The target is Sensor of ECF-type sigma factor, from Bacteroidota.

Target sequence: MKRLFTLLFLLTGFGAFAQPGNNPNKEQKIQALYVAYITQELKLTEAEAQKFWPVHAQYDAEIQAVKADASELDRQQAALNIKKKYQDRFSKIVGAQRTNDFYVKDGEFRKKMIERLRQLRQQRQGMNKGRMNGKPNMPGD

Starting minibinder sequence: SEEGLTPEQKARLEELVDRLFDIAMDFLDLGEGDPDDPEIQRENARAVRSFRATVDEAEAVGESPLVVRLYREVLAFMESIV

Structure prediction before any mutation:
Amino acid sequence: MKRLFTLLFLLTGFGAFAQPGNNPNKEQKIQALYVAYITQELKLTEAEAQKFWPVHAQYDAEIQAVKADASELDRQQAALNIKKKYQDRFSKIVGAQRTNDFYVKDGEFRKKMIERLRQLRQQRQGMNKGRMNGKPNMPGD
Amino acid sequence: SEEGLTPEQKARLEELVDRLFDIAMDFLDLGEGDPDDPEIQRENARAVRSFRATVDEAEAVGESPLVVRLYREVLAFMESIV
Repeated sequence: MKRLFTLLFLLTGFGAFAQPGNNPNKEQKIQALYVAYITQELKLTEAEAQKFWPVHAQYDAEIQAVKADASELDRQQAALNIKKKYQDRFSKIVGAQRTNDFYVKDGEFRKKMIERLRQLRQQRQGMNKGRMNGKPNMPGD
Repeated sequence: SEEGLTPEQKARLEELVDRLFDIAMDFLDLGEGDPDDPEIQRENARAVRSFRATVDEAEAVGESPLVVRLYREVLAFMESIV
């Protein structure tokens, strides 16, 4: 119980997770959702989570430091190099299979987040433009 | 701790995780709206209720206590800004 709260505070309170932006609470909430998602998907025990997430914080800081204005191929190569650099450290905590699963699930979370936000923005733009006749296929709730 | 669930329970938990993800993302997107808009306020409250109910169901199906606690922390963050 206390170890879970301590882990969560460390992950949400470190500068590596907080980005400069309009809504720092939004970034913390996205990070909390991500932590819950990955912990569930990898089936981390509490002992594993306490070791995994500090290493992940270092990994994430390096990923975030990849220059956004570099070419797509250069960004992909840099991310791959970082993933390989951390592969052994993650494997010591969760083993090789779940380390591979982490890289897959991390990519899946990012894709789901982007796609869901795109869908929601399209719905919002359509509602703003479309004062259609009674919204024919929606109940209006 | 992670074994002992039937395939049906595992499949249900996967569905519930996807639902939690969608609700949380919808809630974050709603936060970009006008906080004084009654429709936004109503949708925020619905999102919080749906997230809570879905976490409760995941716990009842057999989700790990660690994961349940983490999702309850997400719920607490959602509640802090409604």

Every structure and binding outcome here comes from computation rather than experiment.

Together, the binder edits p.Met25Gln and p.Leu28Gln make predicted binding weaker. In the starting design, these helix 1 residues cover largely nonpolar surface: Met25 lies against target Met113, Arg116 and Leu117, and Leu28 against target Lys29 and Ile30. The variant cannot be placed reliably on the target. Polar amides may suit that surface poorly, but the effects cannot be separated, and the starting design remains the parent sequence.

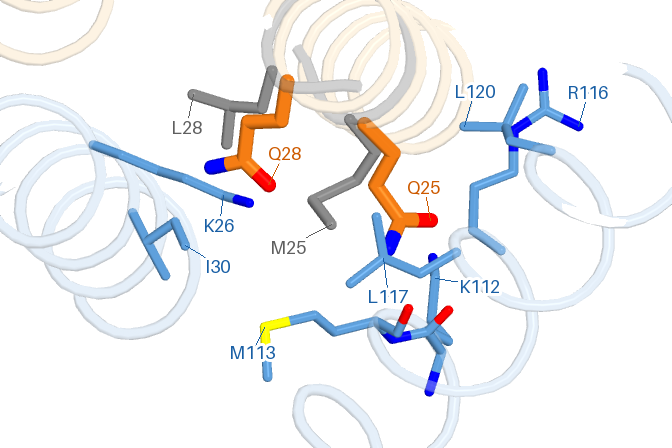
Binder edits p.Met25Gln and p.Leu28Gln overlaid on the earlier pose, with old side chains gray, new ones orange, and target residues including Ile30, Met113 and Leu117 blue. In every panel, a dashed line is a polar contact in that particular model; the text goes by what most predictions agree on, which may be fewer bonds.

The p.Phe77Leu variant is predicted to bind far more strongly than the parent sequence. On binder helix 3, Phe77 touches target Lys29 and Ala32, whereas leucine keeps only Lys29. Perhaps the smaller side chain fits more comfortably against the target helix, although the contacts alone don't explain so large a gain. This variant becomes the parent sequence.

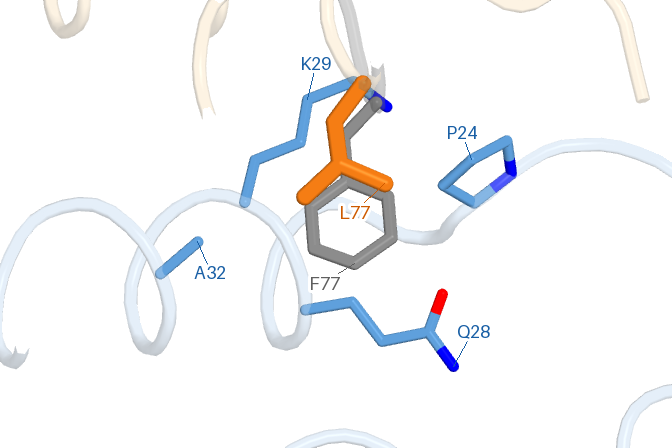
Binder edit p.Phe77Leu beside target Gln28, Lys29 and Ala32.

With p.Glu39Gln in place, the target is expected to be engaged about as well as by the parent sequence. Neither side chain at this binder helix 2 position holds a lasting target contact, which probably explains why removing the charge matters little. The edit is not kept.

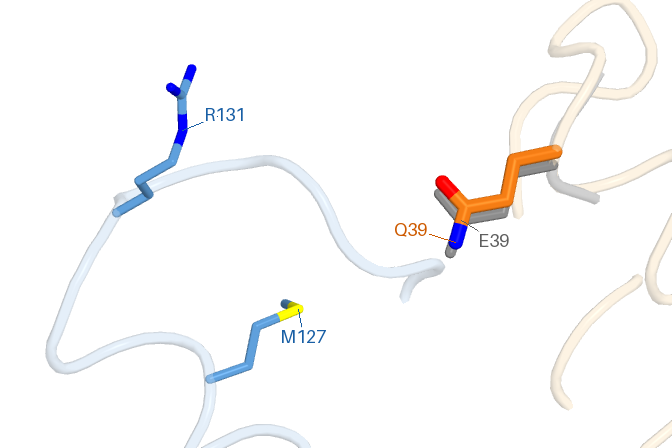
Binder edit p.Glu39Gln with target Met127 and Arg131.

For p.Met25Asp with p.Asp37Ser, the computed call is greatly weakened binding. Binder Met25 normally rests on target Met113, Arg116 and Leu117, while binder Asp37 sits in a loop without a stable target partner. No dependable bound arrangement emerges. A short, charged side chain facing a hydrophobic patch is the likelier culprit, though that isn't isolated. Both edits are dropped.

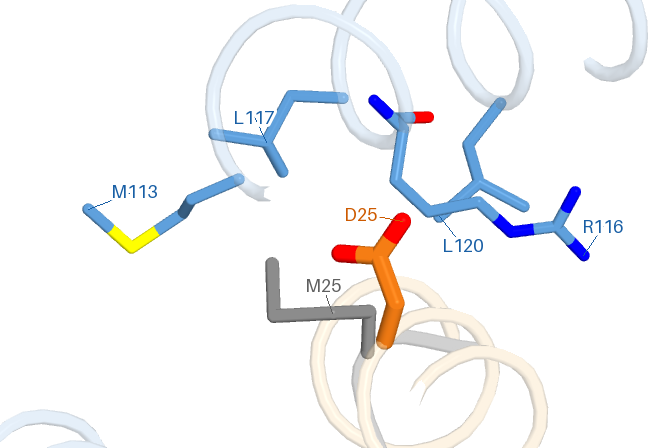
Binder edit p.Met25Asp overlaid on the earlier pose, with target Met113, Arg116, Leu117 and Leu120.

Following p.Leu28Asp, the binder is predicted to hold the target about as tightly as the parent sequence does. Leucine touches target Lys26, Lys29 and Ile30; aspartate keeps Lys26, loses Ile30 and forms a salt bridge with Lys29. Binder Glu32 also switches its salt bridge from target Lys26 to Arg124. Charge pairing may compensate for the lost nonpolar contact. Leucine stays.

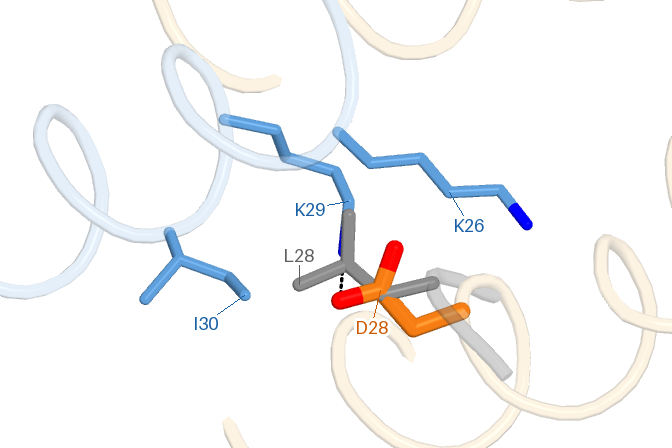
Binder edit p.Leu28Asp beside target Lys26, Lys29 and Ile30.

Relative to the parent sequence, p.Asp22Leu seems to leave modelled complex formation unaffected. This binder helix 1 position loses its salt bridge to target Arg116 but still leans on that residue. The binder shifts, its Glu2 pairing with target Lys43 and its Phe21 leaving target Leu33. These changes may roughly cancel, and the edit is set aside.

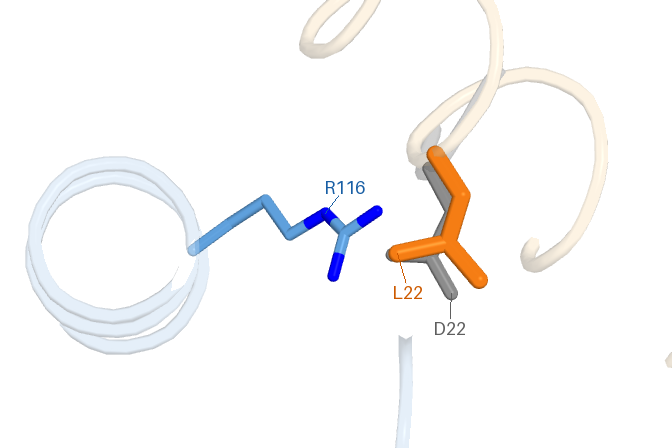
Binder edit p.Asp22Leu next to target Arg116.

On its own, p.Met25Phe makes predicted binding weaker. The ring retains methionine's contacts with target Met113 and Arg116, but trades target Leu117 for Leu33. Hydrophobicity alone therefore appears insufficient: a flexible, unbranched methionine can probably follow this surface in a way a rigid ring cannot. The parent sequence keeps Met25.

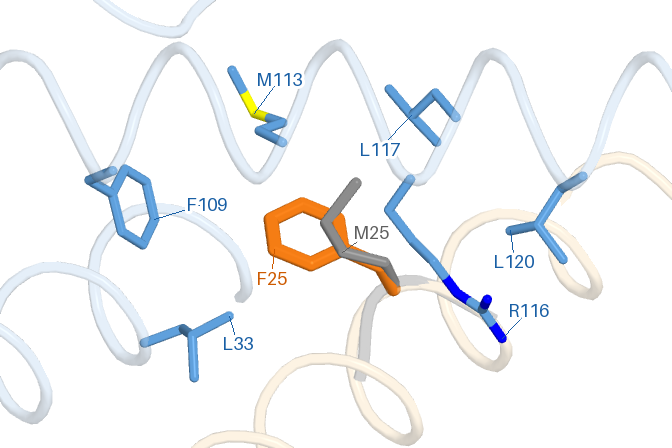
Binder edit p.Met25Phe among target Leu33, Met113, Arg116 and Leu117.

It seems from the predictions that the variant carrying p.Met25Arg and p.Val67Thr binds far less strongly than the parent sequence. Val67, on binder helix 3, normally meets target Thr39 and Gln40, and the variant's placement is too uncertain to assign new contacts. Arginine would bring positive charge to the nonpolar patch beside target Arg116, while threonine replaces a methyl group with a hydroxyl. Either could hurt, and neither is kept.

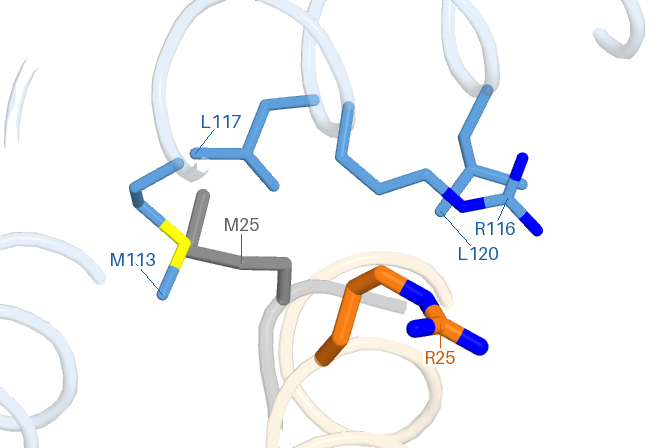
Binder edit p.Met25Arg with target Met113, Arg116, Leu117 and Leu120.

With p.Val74Tyr in place, the modelled binder engages the target about as well as the parent sequence. Valine on binder helix 3 touches target Ala32, and tyrosine extends to target Lys29 and Leu33 as well. However, the binder repositions and its Leu77 loses target Lys29, so the added bulk may merely redistribute the packing. Valine is retained.

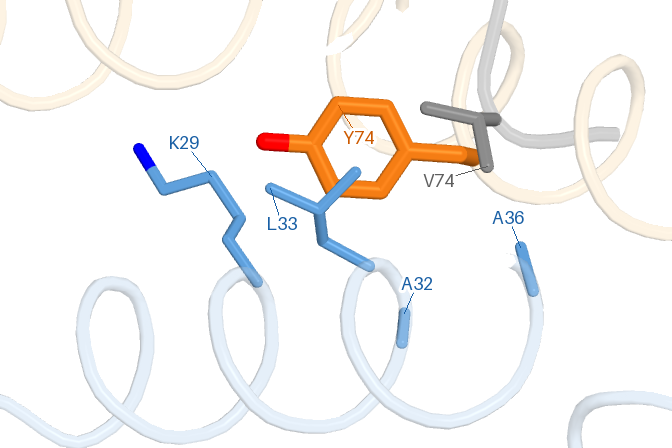
Binder edit p.Val74Tyr beside target Lys29, Ala32 and Leu33.

The computed call for p.Leu66Ile plus p.Val74Ile is weaker binding than the parent sequence. On binder helix 3, position 66 keeps target Thr39 and adds Glu46, while position 74 keeps target Ala32 and adds Leu33. The pose also moves. Those extra contacts don't explain the loss, though the altered side-chain shapes may seat the helix less well. The pair is discarded.

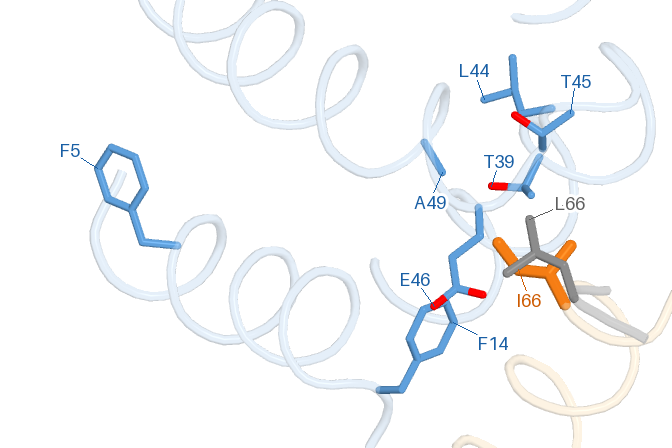
Binder edit p.Leu66Ile near target Thr39, Leu44 and Glu46.

After p.Asp18Thr, this binder is expected to bind about as tightly as the parent sequence. Asp18 on binder helix 1 forms a salt bridge with target Lys112, whereas threonine finds no consistent partner. Meanwhile, binder Asp26 picks up target Leu120. That may compensate, or the bridge may be worth little, as is common when water competes for the charges. The edit is not carried forward.

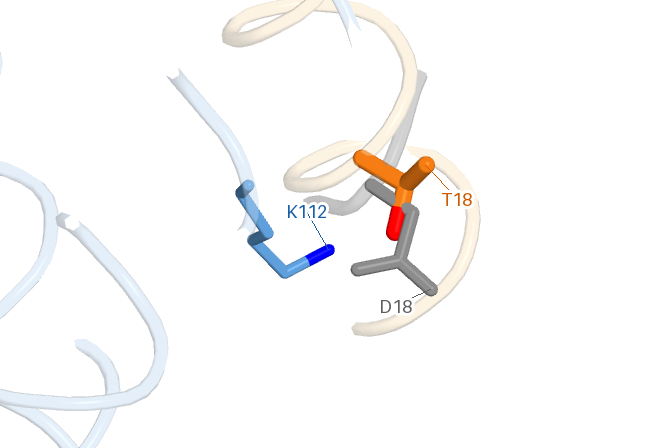
Binder edit p.Asp18Thr next to target Lys112.

Relative to the parent sequence, p.Asp26Glu with p.Glu73Arg is predicted to favor complex formation. On binder helix 1, Glu26 preserves the salt bridge to target Arg116 and also lies against target Leu120, plausibly thanks to its extra methylene. Position 73 on binder helix 3 has no persistent target contact before or after, though neighboring Val74 gains target Leu33. Neither edit can claim the credit alone, and both enter the parent sequence.

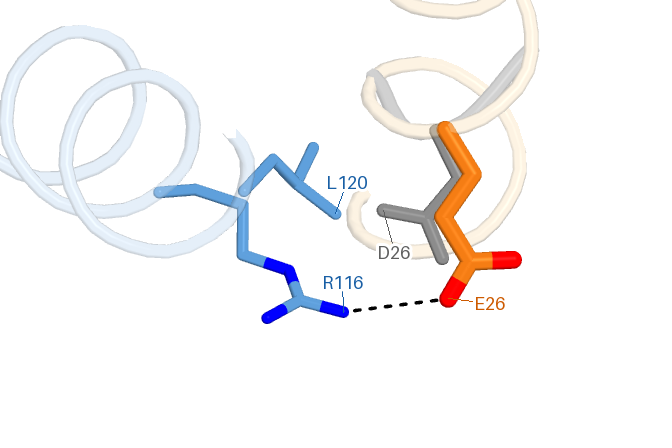
Binder edit p.Asp26Glu beside target Arg116 and Leu120.

Combining p.Pro7Glu and p.Asp56Ala makes essentially no difference to predicted binding. These positions, on binder helices 1 and 2 respectively, form no regular contact with the target in either version. Any effect on the binder's own helices apparently doesn't carry through to the interface, and the parent sequence is unchanged.

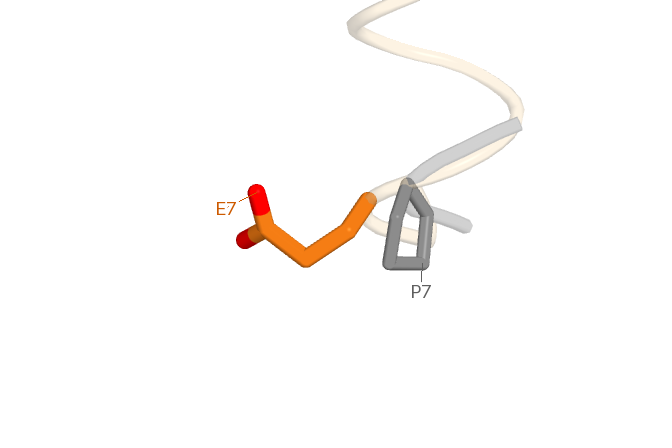
Binder edit p.Pro7Glu, with no target residue near enough to draw.

The variant with p.Glu26Trp and p.Val67His is predicted to bind much less strongly than the parent sequence. Tryptophan keeps target Leu120 and reaches Pro136, but gives up the salt bridge to target Arg116. Histidine retains target Thr39 and Gln40, adding a hydrogen bond to the latter. As the pose changes, binder Phe21 loses target Met113 and binder Leu70 loses target Val35. Extra bulk at either site may disturb the central packing, and both edits are rejected.

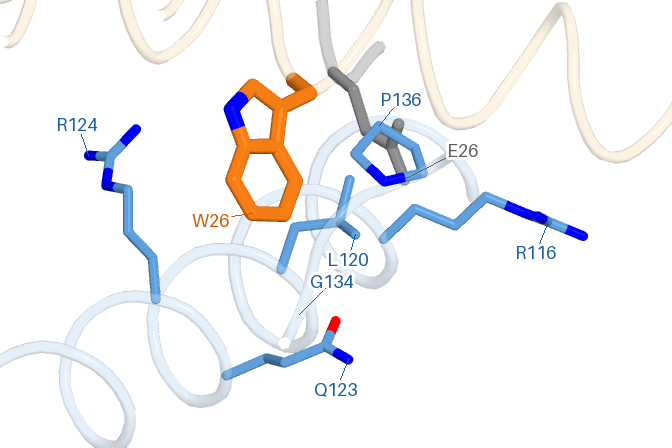
Binder edit p.Glu26Trp among target Arg116, Leu120, Arg124 and Pro136.

With p.Glu63Met and p.Ile81Ser in place, predicted engagement of the target is better than with the parent sequence. In a binder loop, Glu63 rests against target Gln40 and hydrogen bonds to it; methionine only grazes it, and binder Glu2 now supplies a hydrogen bond there. On binder helix 3, Ile81 has no firm target contact in the parent sequence, whereas serine hydrogen bonds to target Lys29. The new polar contacts may account for the gain, but neither edit is tested alone. Both are carried forward.

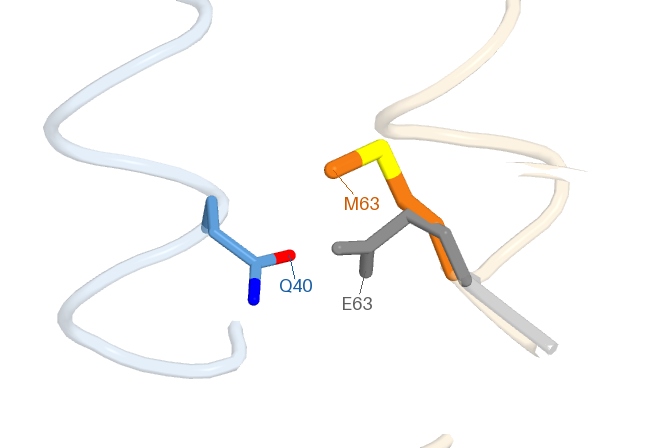
Binder edit p.Glu63Met next to target Gln40.

For p.Leu28His together with p.Leu70Ile, the prediction is weakened binding relative to the parent sequence. Histidine keeps target Lys26 and Ile30 but exchanges Lys29 for Leu117. On binder helix 3, isoleucine meets target Val35, Ala36 and Thr39 just as leucine does. Elsewhere, binder Gly31 gains a backbone hydrogen bond to target Lys26, binder Met78 reaches target Lys29, and binder Val17 loses target Tyr37. This mixed picture offers no clear cause, and both leucines stay.

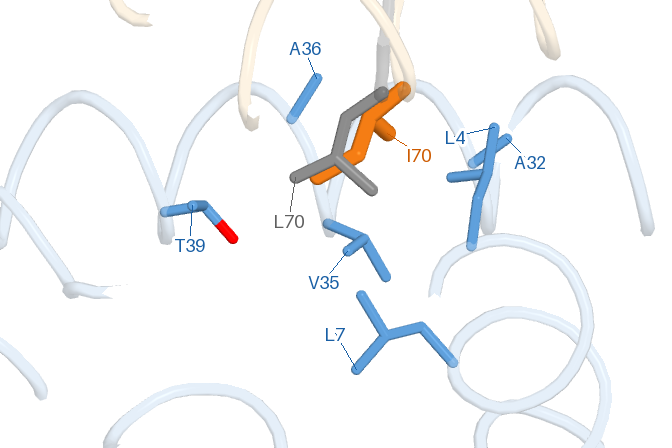
Binder edit p.Leu70Ile near target Val35, Ala36 and Thr39.

Following p.Glu43Gln and p.Ser50Ala, binding is expected to be about as tight as with the parent sequence. Both sit on binder helix 2, and neither the old nor the new side chains engage the target consistently. That fits a helix serving mainly as scaffold. Neither edit is adopted.

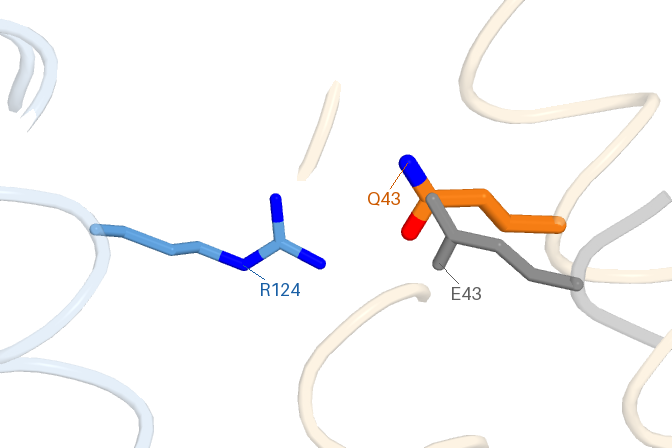
Binder edit p.Glu43Gln with target Arg124.

Compared with the parent sequence, p.Arg69Leu seems to leave computed complex formation unaffected. Arg69 on binder helix 3 forms a salt bridge with target Glu46, and leucine offers no lasting contact in its place. The ion pair presumably contributes little overall, but arginine is retained.

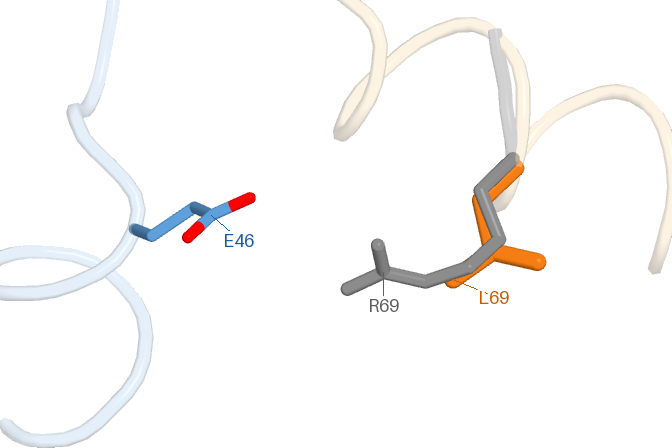
Binder edit p.Arg69Leu next to target Glu46.

The best design overall carries p.Asp26Glu, p.Glu63Met, p.Glu73Arg, p.Phe77Leu and p.Ile81Ser. Its predicted binding is far better than that of the starting design, and its interface is modelled with confidence.

Final sequence: SEEGLTPEQKARLEELVDRLFDIAMEFLDLGEGDPDDPEIQRENARAVRSFRATVDEAEAVGMSPLVVRLYRRVLALMESSV

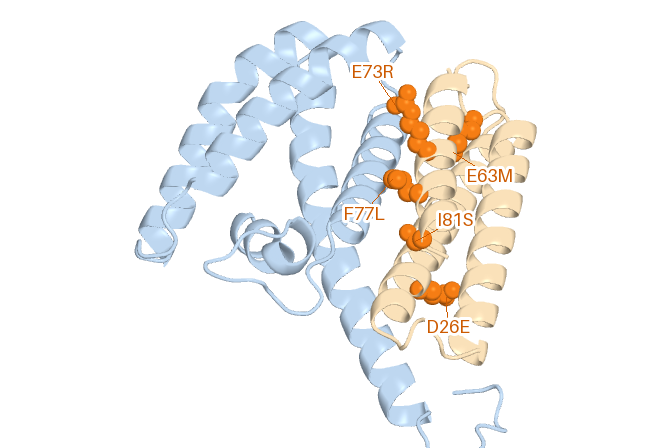
The whole final complex, with the target pale blue, the binder pale orange, and side chains that differ from the start as orange spheres.

Against this target, the predictions favor a closely fitting nonpolar face built from binder helices 1 and 3. On helix 1, binder Phe21 meets target Phe109, Lys112 and Met113, while binder Met25 covers target Met113, Arg116 and Leu117. Methionine is the preferred residue at 25: phenylalanine does worse alone, and glutamine, aspartate and arginine each do worse alongside another edit. On helix 3, binder Leu66, Val67, Leu70, Tyr71, Val74 and Leu77 follow the target helix running through Gln28 to Gln40. The clearest single preference there is leucine over phenylalanine at 77.

Around that face, the predictions favor acidic or polar groups opposite the target's basic residues. Binder Glu26 pairs with target Arg116 and binder Ser81 with target Lys29, although each arrives with a companion edit. The salt bridges from binder positions 18, 22 and 69 appear individually dispensable, position 28 accepts leucine or aspartate, and position 74 tolerates tyrosine. The helix 2 edits tried change little.

The predictions argue against replacing binder Met25, or combining bulky residues at 26 and 67, isoleucines at 66 and 74, or histidine at 28 with isoleucine at 70. They favor preserving the fit of the central side chains over simply adding contacts.